# Minibinder design against a putative adenylate kinase

An aspartate set among hydrophobic side chains marks this site on a putative adenylate kinase from the TACK group of archaea. All structures and binding effects described here are computed predictions and should not be taken as experimental results.

Target sequence: MGNINISGLIVVIGTPGSGKTRVAKLIAESLGCRYLNVGELSLEKGYVLGRDEERGSYIIDEERVREELSRIEDTIVVETISPYAIPQDKVSLVIVVRCRPSILLERLRERGYSKSKIRENLEYEAIDGPLFDAMQIADVDKIVEIDGCEGNDEEIYDALRGIKKGVGRFNWSQDFLSILEEI

Starting design, a 71-residue minibinder: MDKYVDFIKEVSEDFLNSKTFEEFEEAFNEKAFEEYGDETKEYAKEKLELFKHAWETGSLSGSRYFDDDDE

The two are predicted to dock like this:
Amino acid sequence: MGNINISGLIVVIGTPGSGKTRVAKLIAESLGCRYLNVGELSLEKGYVLGRDEERGSYIIDEERVREELSRIEDTIVVETISPYAIPQDKVSLVIVVRCRPSILLERLRERGYSKSKIRENLEYEAIDGPLFDAMQIADVDKIVEIDGCEGNDEEIYDALRGIKKGVGRFNWSQDFLSILEEI
Amino acid sequence: MDKYVDFIKEVSEDFLNSKTFEEFEEAFNEKAFEEYGDETKEYAKEKLELFKHAWETGSLSGSRYFDDDDE
Repeated sequence: MGNINISGLIVVIGTPGSGKTRVAKLIAESLGCRYLNVGELSLEKGYVLGRDEERGSYIIDEERVREELSRIEDTIVVETISPYAIPQDKVSLVIVVRCRPSILLERLRERGYSKSKIRENLEYEAIDGPLFDAMQIADVDKIVEIDGCEGNDEEIYDALRGIKKGVGRFNWSQDFLSILEEI
Repeated sequence: MDKYVDFIKEVSEDFLNSKTFEEFEEAFNEKAFEEYGDETKEYAKEKLELFKHAWETGSLSGSRYFDDDDE
């Protein structure tokens, strides 16, 4: 029995600032496959429905991204925070990159996010938003949570080998409450 | 599968699909206290407070087509 053969989309999802880009690029390098960022693809190809000026965000045309990703036959790594951009029938593995809210807070401040945008992202992380989104695009047996802020890369390599610790590993409730006054 | 994992999956579906927080809270409490027992008790209590806060601020809305400021 050889190593588990990963074929199809390897989706990396996580809160902005969680380390998902580093994780996605590491996976793509390790497998020798293409890396795609949904946001960058959307801007490059004009798959944008508009802009949310209050959030400073682009509104991605998820249907067009999903259609383009559906045409890709190769194994690729796709980084996103939007589950609806992903063609579910093509997903072979979902890596959910988590980050403790107290660390995420400092990272988002360094990005210059507004106070309300920081709060939205910390709340998303604290209620397990990235895991909830991953469950919309894949069965739980295809999902692995990793710590993108305090973890090490061996868990990533284990996931690629099919040695998975699974989901439900993180409970940020106490950490989020400890910083609630600051947001 | 772990009862904890099943619980969070069902809760996420309820949160995204409920029309009011009261609908969600009722479904959440039924699942947390009646179906999953003491193993999920601490999770349920802490998470309901977080869900209420997130609902009031709109932090986990299905219409948010996301931001890629990372570029």

That aspartate is the target's Asp128, which forms a salt bridge with binder Lys47 in the starting model. From the same binder helix, helix 3, Leu50, Phe51 and Ala54 cover a target patch around Ala126, Ile127 and Phe176. Binder helix 1 lies against target Phe132, Met135 and Val167, and an acidic tail reaches target Lys20, Arg111 and Lys117. Each mutant is built on and compared with the working design, the best sequence so far.

## 1. Y4A/Y43R/E46K

Put simply, Y4A/Y43R/E46K is predicted to make the binder stick less tightly. Beforehand, binder Tyr4 rests on target Gly168, Tyr43 grazes target Asn171, and Glu46 lies against target Ser173. The mutant cannot be placed reliably, so its contacts offer no explanation. The starting sequence remains the working design.

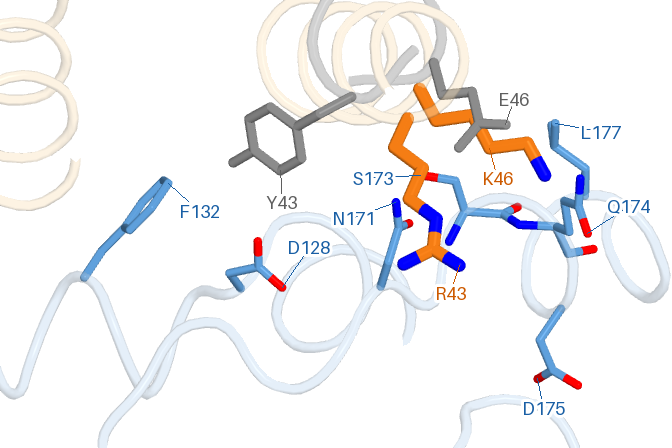
E46K and Y43R laid onto the earlier pose near target Asn171, Ser173 and Gln174, with old side chains gray, new ones orange and target residues blue. Throughout, dashed lines are the polar contacts of just the one model drawn; the discussion ignores those that don't recur across predictions.

## 2. M1S/L50V

The M1S/L50V mutant is likely to bind far more avidly than the working design, and replaces it. Neither Met nor Ser at binder position 1 makes a steady contact. Val50 keeps leucine's target partners Ala126, Ser173 and Phe176 and adds Leu177. Binder Phe15, Glu46 and Glu49 also gain contact with target Ile127, Gln174 and Leu177, respectively. The shorter valine may let helix 3 settle closer, although its effect is not isolated.

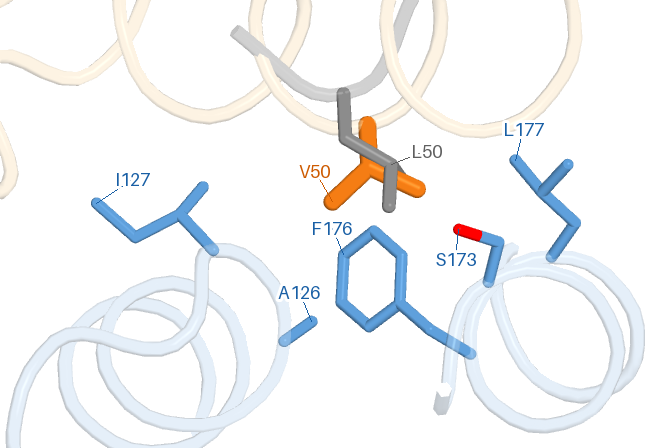
L50V among target Ala126, Ile127, Ser173, Phe176 and Leu177.

## 3. I8V/Y65F/F66E

Checked in silico, I8V/Y65F/F66E looks like a wash and is not kept. Binder Val8 loses isoleucine's packing against target Met135. Lacking a hydroxyl, Phe65 gives up hydrogen bonds to target Asp52 and Arg55 and moves to Tyr58. Glu66 meets target Ile81, whereas phenylalanine lay on Gly39, Leu43 and Ile60. New helix 1 contacts with target Phe132 and Met135 may offset these losses.

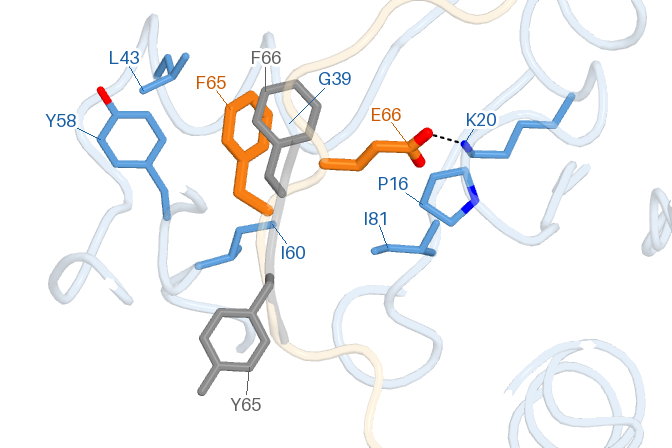
F66E and Y65F near target Leu43, Tyr58, Ile60 and Ile81.

## 4. E46D

If the binder undergoes E46D, its complex is expected to form more readily, so the change is kept. In helix 3, Glu46 hydrogen-bonds to target Gln174 and leans on Leu177, while Asp46 retains only the Leu177 contact. The tail also loses hydrogen bonds, so the contacts do not explain the gain. The same charge on a shorter side chain may simply fit better.

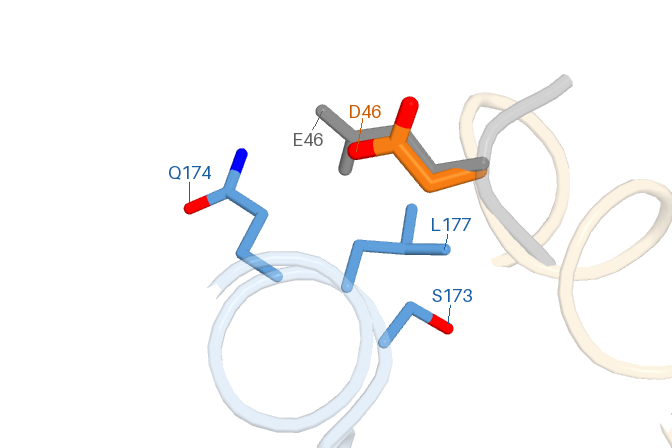
E46D beside target Ser173, Gln174 and Leu177.

## 5. S61L/F66G

S61L/F66G is worth a look, because it leaves predicted binding about the same despite new hydrophobic packing. In the binder's tail, Ser61 only brushes target Arg55, whereas Leu61 lies against target Tyr124, Ile127 and Phe132. Position 66 stays marginal. Binder Ile8 and Phe51 lose target Phe132, suggesting that leucine merely takes over their role. Neither change is kept.

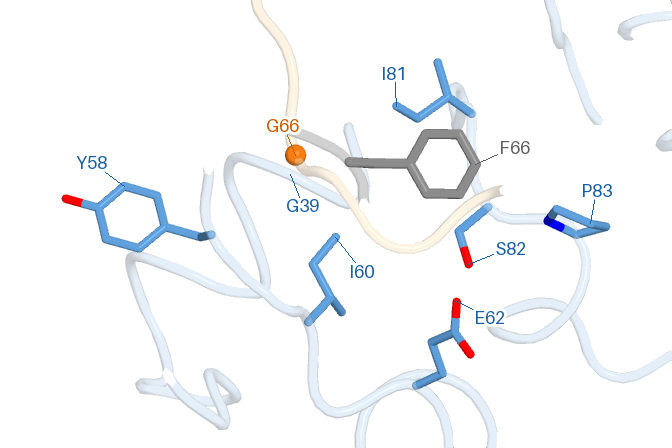
F66G near target Gly39, Tyr58, Ile60 and Ile81.

## 6. E49V/V50I

Grafting E49V/V50I onto the working design loosens its predicted grip, and the pair is dropped. Both helix 3 positions previously press against target Leu177. Val49 now scarcely reaches it, and Ile50 loses it while keeping target Ala126, Ser173 and Phe176. These are the partners Leu50 had, hinting that anything larger than valine holds the helix away, though position 49 may share the blame.

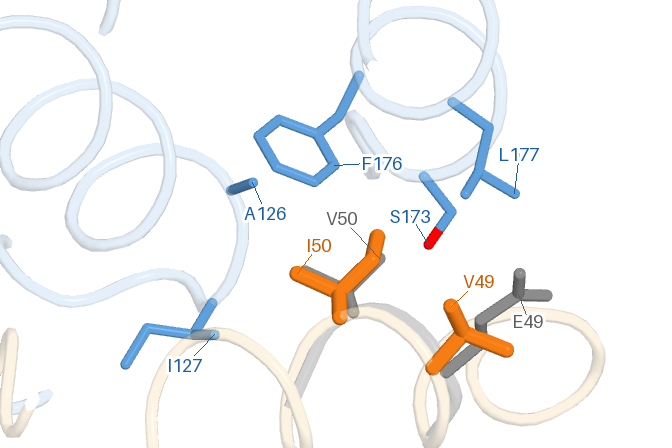
V50I and E49V facing target Ala126, Ser173, Phe176 and Leu177.

## 7. F66G

Put simply, F66G alone leaves the modelled binder sticking much as before, and is not kept. Binder Phe66 only skims target Ser57, Tyr58 and Ile60, and glycine stays loosely near Tyr58 and Ile60. Neighboring tail residues find new partners, including a hydrogen bond from binder Asp68 to target Tyr113. The ring appears dispensable.

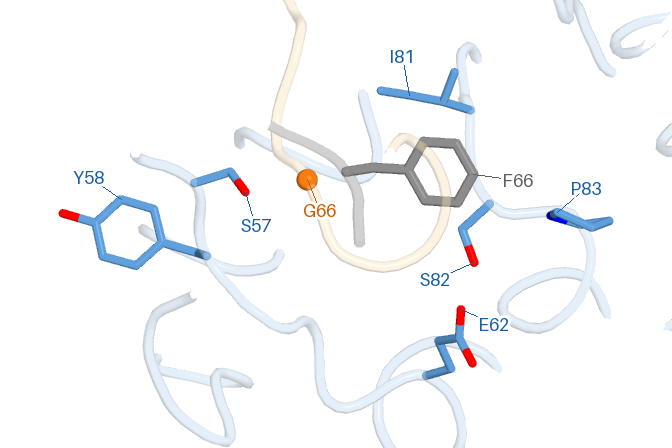
F66G near target Ser57, Tyr58 and Ile81.

## 8. I8Y/V50M

The I8Y/V50M mutant is likely to bind far less avidly than the working design, and is discarded. Binder Ile8 normally sits against target Phe132 and Met135, and Val50 between target Ala126 and Leu177. No dependable pose emerges for the mutant. Both replacements are larger, so crowding is plausible, but either could be responsible.

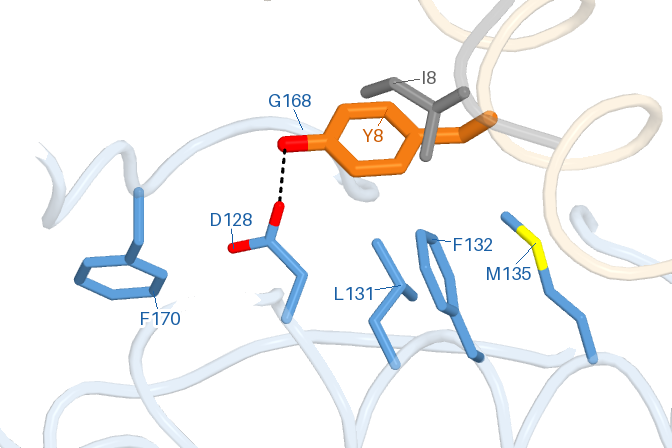
I8Y among target Asp128, Leu131, Phe132 and Met135.

## 9. E71V

Checked in silico, E71V looks neutral and is not carried forward. The binder's terminal glutamate hovers near the target's Gly17 to Thr21 stretch and Arg111. Valine lies elsewhere, against target Gly39, Glu40 and Leu43. A mobile chain end may gain little from swapping one resting place for another.

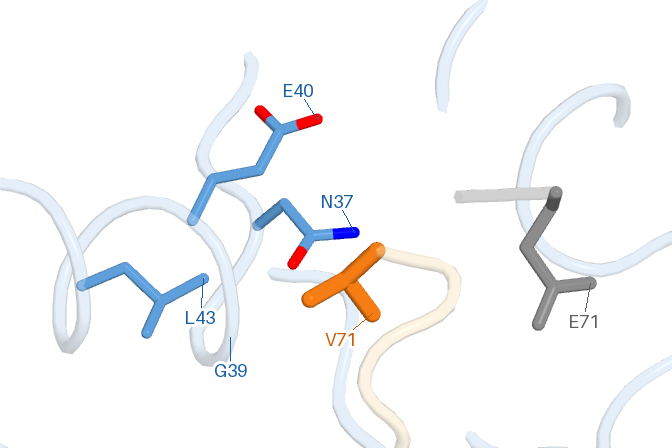
E71V near target Gly39, Glu40 and Leu43, with the old binder laid onto the new pose.

## 10. V50D/D67E/E71D

If the binder undergoes V50D/D67E/E71D, its complex is expected to form far less readily, so the working design stands. The mutant has no reliable pose. The tail changes preserve charge, both at Asp67, which pairs with target Lys117, and at the loosely held Glu71. V50D is the likelier culprit, since burying a carboxylate against target Ala126, Phe176 and Leu177 should be costly.

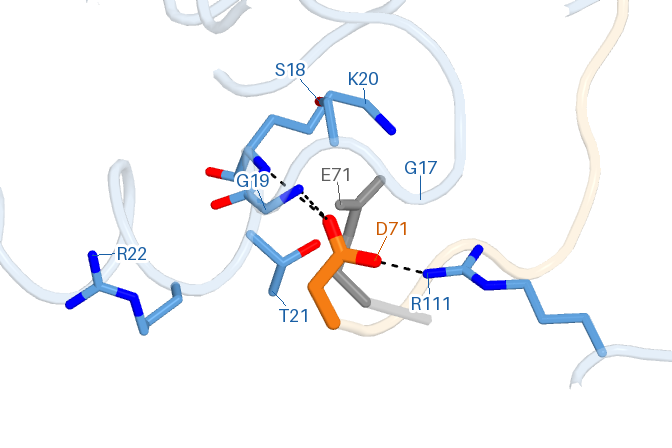
E71D near target Gly17, Lys20, Thr21 and Arg111.

## 11. E71Y

E71Y is worth a look, because trading a charge for an aromatic ring hardly moves predicted binding. Binder Glu71 has only glancing contacts around target Lys20 and Arg111, and tyrosine finds no lasting partner. The terminal charge again seems unimportant, and the change is not kept.

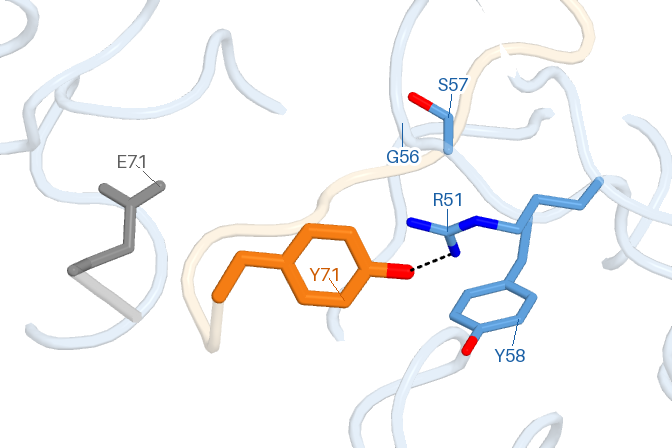
E71Y near target Arg51, Ser57 and Tyr58, with the old binder laid onto the new pose.

## 12. D67N/E71Q

Grafting D67N/E71Q onto the working design leaves its predicted grip essentially unchanged. Binder position 67 exchanges its salt bridge with target Lys117 for a hydrogen bond, and Gln71 makes a backbone hydrogen bond with target Arg111. Neutral amides seem to serve as well as acids here, perhaps because water screens the tail's charges. Neither is kept.

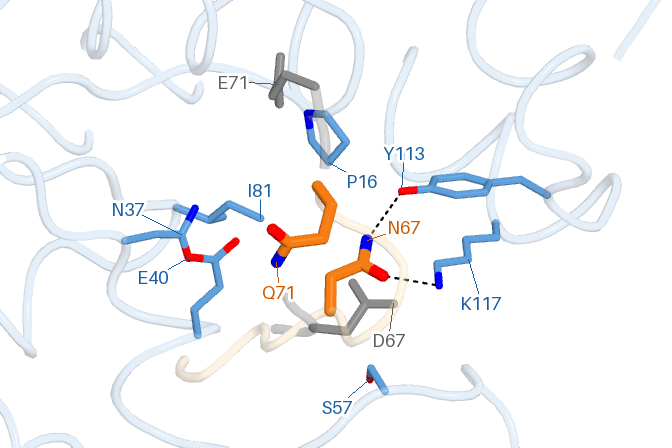
E71Q and D67N near target Ser57, Tyr113 and Lys117, with the old binder laid onto the new pose.

## 13. Y4F/F66L

Put simply, Y4F/F66L is predicted to leave the binder sticking about as before, and is set aside. In helix 1, Phe4 rests on target Gly168 as tyrosine does. Binder Leu66 engages more closely than phenylalanine, meeting target Gly39, Leu43 and Ile60 and pairing its backbone with that of Tyr58. The added tail contacts bring no evident benefit.

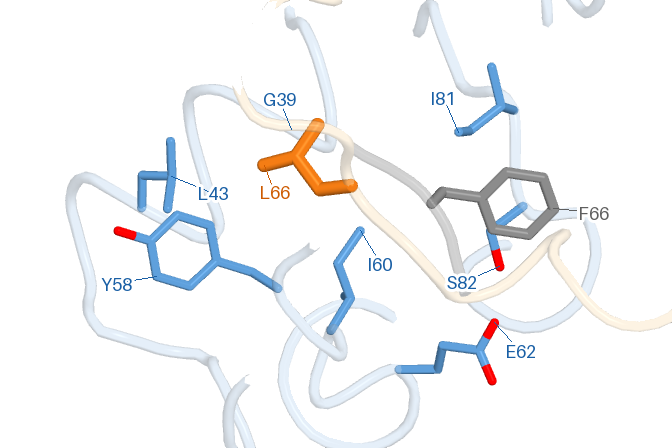
F66L beside target Gly39, Leu43, Tyr58 and Ile60.

## 14. I8L

The I8L mutant is likely to bind about as well as the working design, and is not adopted. Binder Ile8 packs against target Phe132 and Met135, while leucine only grazes them and their neighbors. Binder Tyr43 gains contact with target Asn171. The exact shape of an aliphatic side chain seems to matter little at position 8.

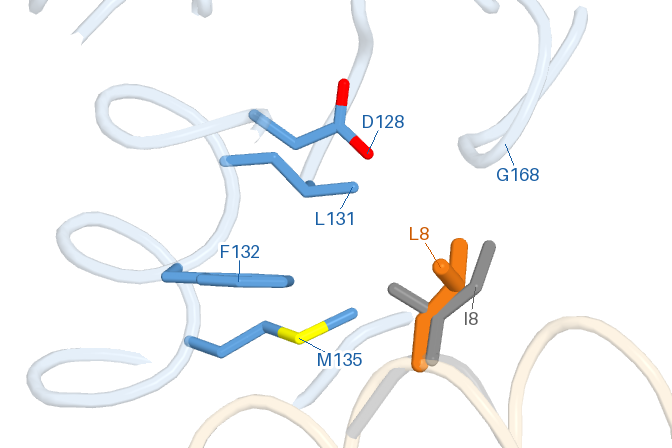
I8L among target Asp128, Leu131, Phe132 and Met135.

## 15. D46W/F51I

Checked in silico, D46W/F51I looks like a large downgrade and is dropped. In the working design, Asp46 touches target Leu177, and Phe51 covers target Ile127 and Phe132. The mutant's placement is too uncertain to interpret. Tryptophan may obstruct helix 3, isoleucine may fill the ring's space poorly, or both.

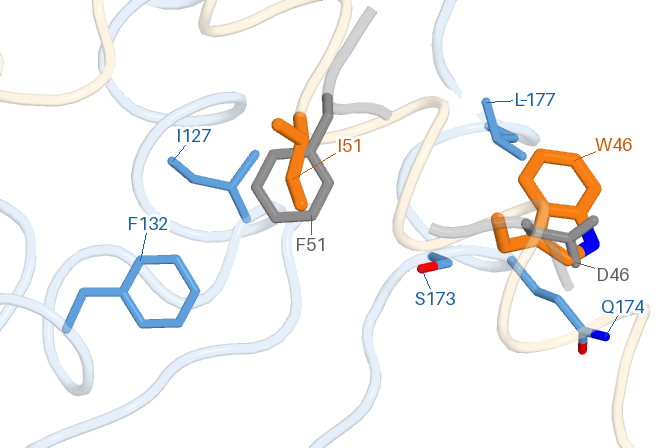
D46W and F51I laid onto the earlier pose beside target Ile127, Phe132, Gln174 and Leu177.

## 16. D6Y/S59T

If the binder undergoes D6Y/S59T, its complex is expected to form more readily, and both changes are kept. Just past helix 3, Thr59 preserves serine's hydrogen bond to target Glu123 and adds packing against Glu120, Glu123 and Tyr124, plausibly through its methyl group. Binder position 6 has no steady contact either way, but nearby Ser1 and Tyr4 gain hydrogen bonds to target Gly168 and Asp128, respectively. Either change could contribute.

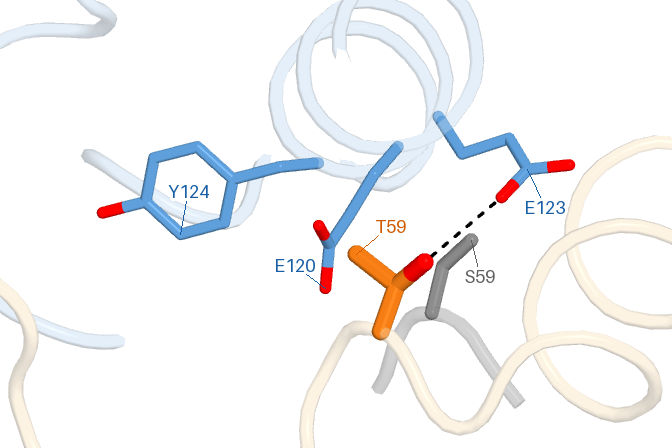
S59T beside target Glu120, Glu123 and Tyr124.

## 17. I8N/R64Y/D68V

I8N/R64Y/D68V is worth a look, because it greatly impairs predicted binding despite new contacts. Binder Asn8 hydrogen-bonds to target Asp128, where isoleucine packed. Tyr64 trades arginine's backbone bond with target Ile60 for contacts around Tyr84 and Asp133, and the previously free position 68 meets target Leu43 and Tyr58. However, binder Ser1, Tyr4 and Val5 all lose contacts, suggesting that a polar residue at position 8 unsettles helix 1. The mutant is discarded.

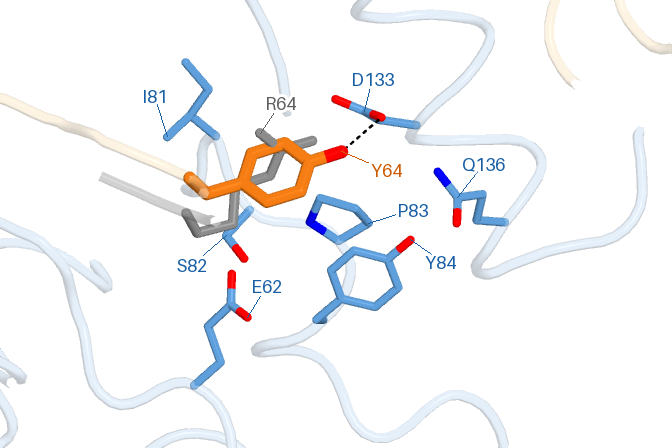
R64Y near target Ser82, Pro83, Tyr84 and Asp133.

## 18. V5A/E49L/D69L

Grafting V5A/E49L/D69L onto the working design improves its predicted grip, and the changes are kept. Binder Ala5 retains target Met135 and Val167, while Tyr6 and Lys9 gain target Met135 and Phe132, respectively, as if helix 1 sat closer. Leu49 offers target Leu177 a more hydrophobic partner than glutamate. Binder position 69 moves from the fringe of target Arg111 and Tyr113 onto Gly39 and Tyr58. The individual contributions cannot be separated.

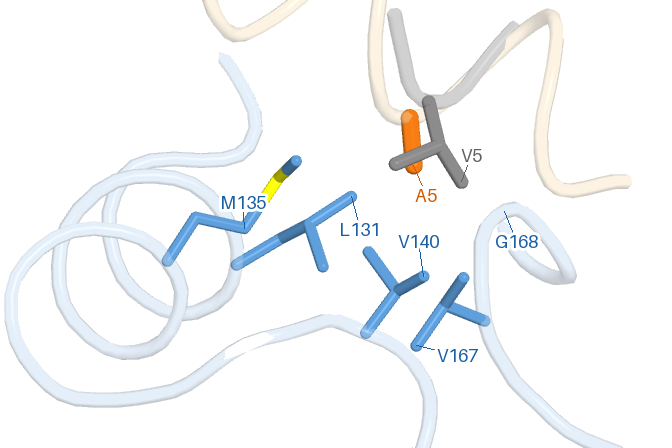
V5A near target Met135, Val140 and Val167.

## What the target wants

The best design carries M1S/V5A/D6Y/E46D/E49L/L50V/S59T/D69L. It is predicted to bind far better than the start, with a confidently modelled interface.

Final sequence: SDKYAYFIKEVSEDFLNSKTFEEFEEAFNEKAFEEYGDETKEYAKDKLLVFKHAWETGTLSGSRYFDDLDE

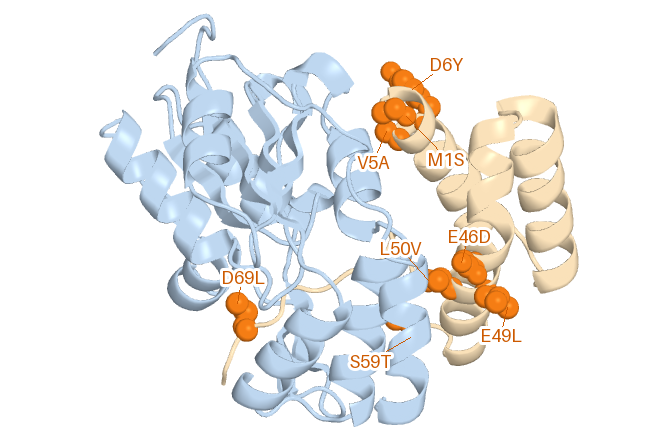
The whole final complex, with the target pale blue, the binder pale orange and side chains that differ from the start as orange spheres.

The predictions favor compact side chains where helix 3 meets target Ala126, Ser173, Phe176 and Leu177: valine at binder position 50 and aspartate at 46, with leucine alongside at 49. Of the retained changes, only E46D is tested alone. Binder Phe51 and Ala54 cover target Ile127, Lys47 and Tyr4 bond to target Asp128, and Thr57 and Thr59 offer hydroxyls to target Glu123.

Along helix 1, which faces target Phe132, Met135 and Val167, the favored design has alanine at position 5, tyrosine at 6 and a modest aliphatic residue at 8. The tail from position 65 onward tolerates many changes, and its shifting contacts are a poor guide to predicted binding.

On the evidence of combined changes, the predictions argue against a larger or charged residue at binder position 50, lysine or tryptophan at 46, tyrosine or asparagine at 8, and loss of the ring at 51.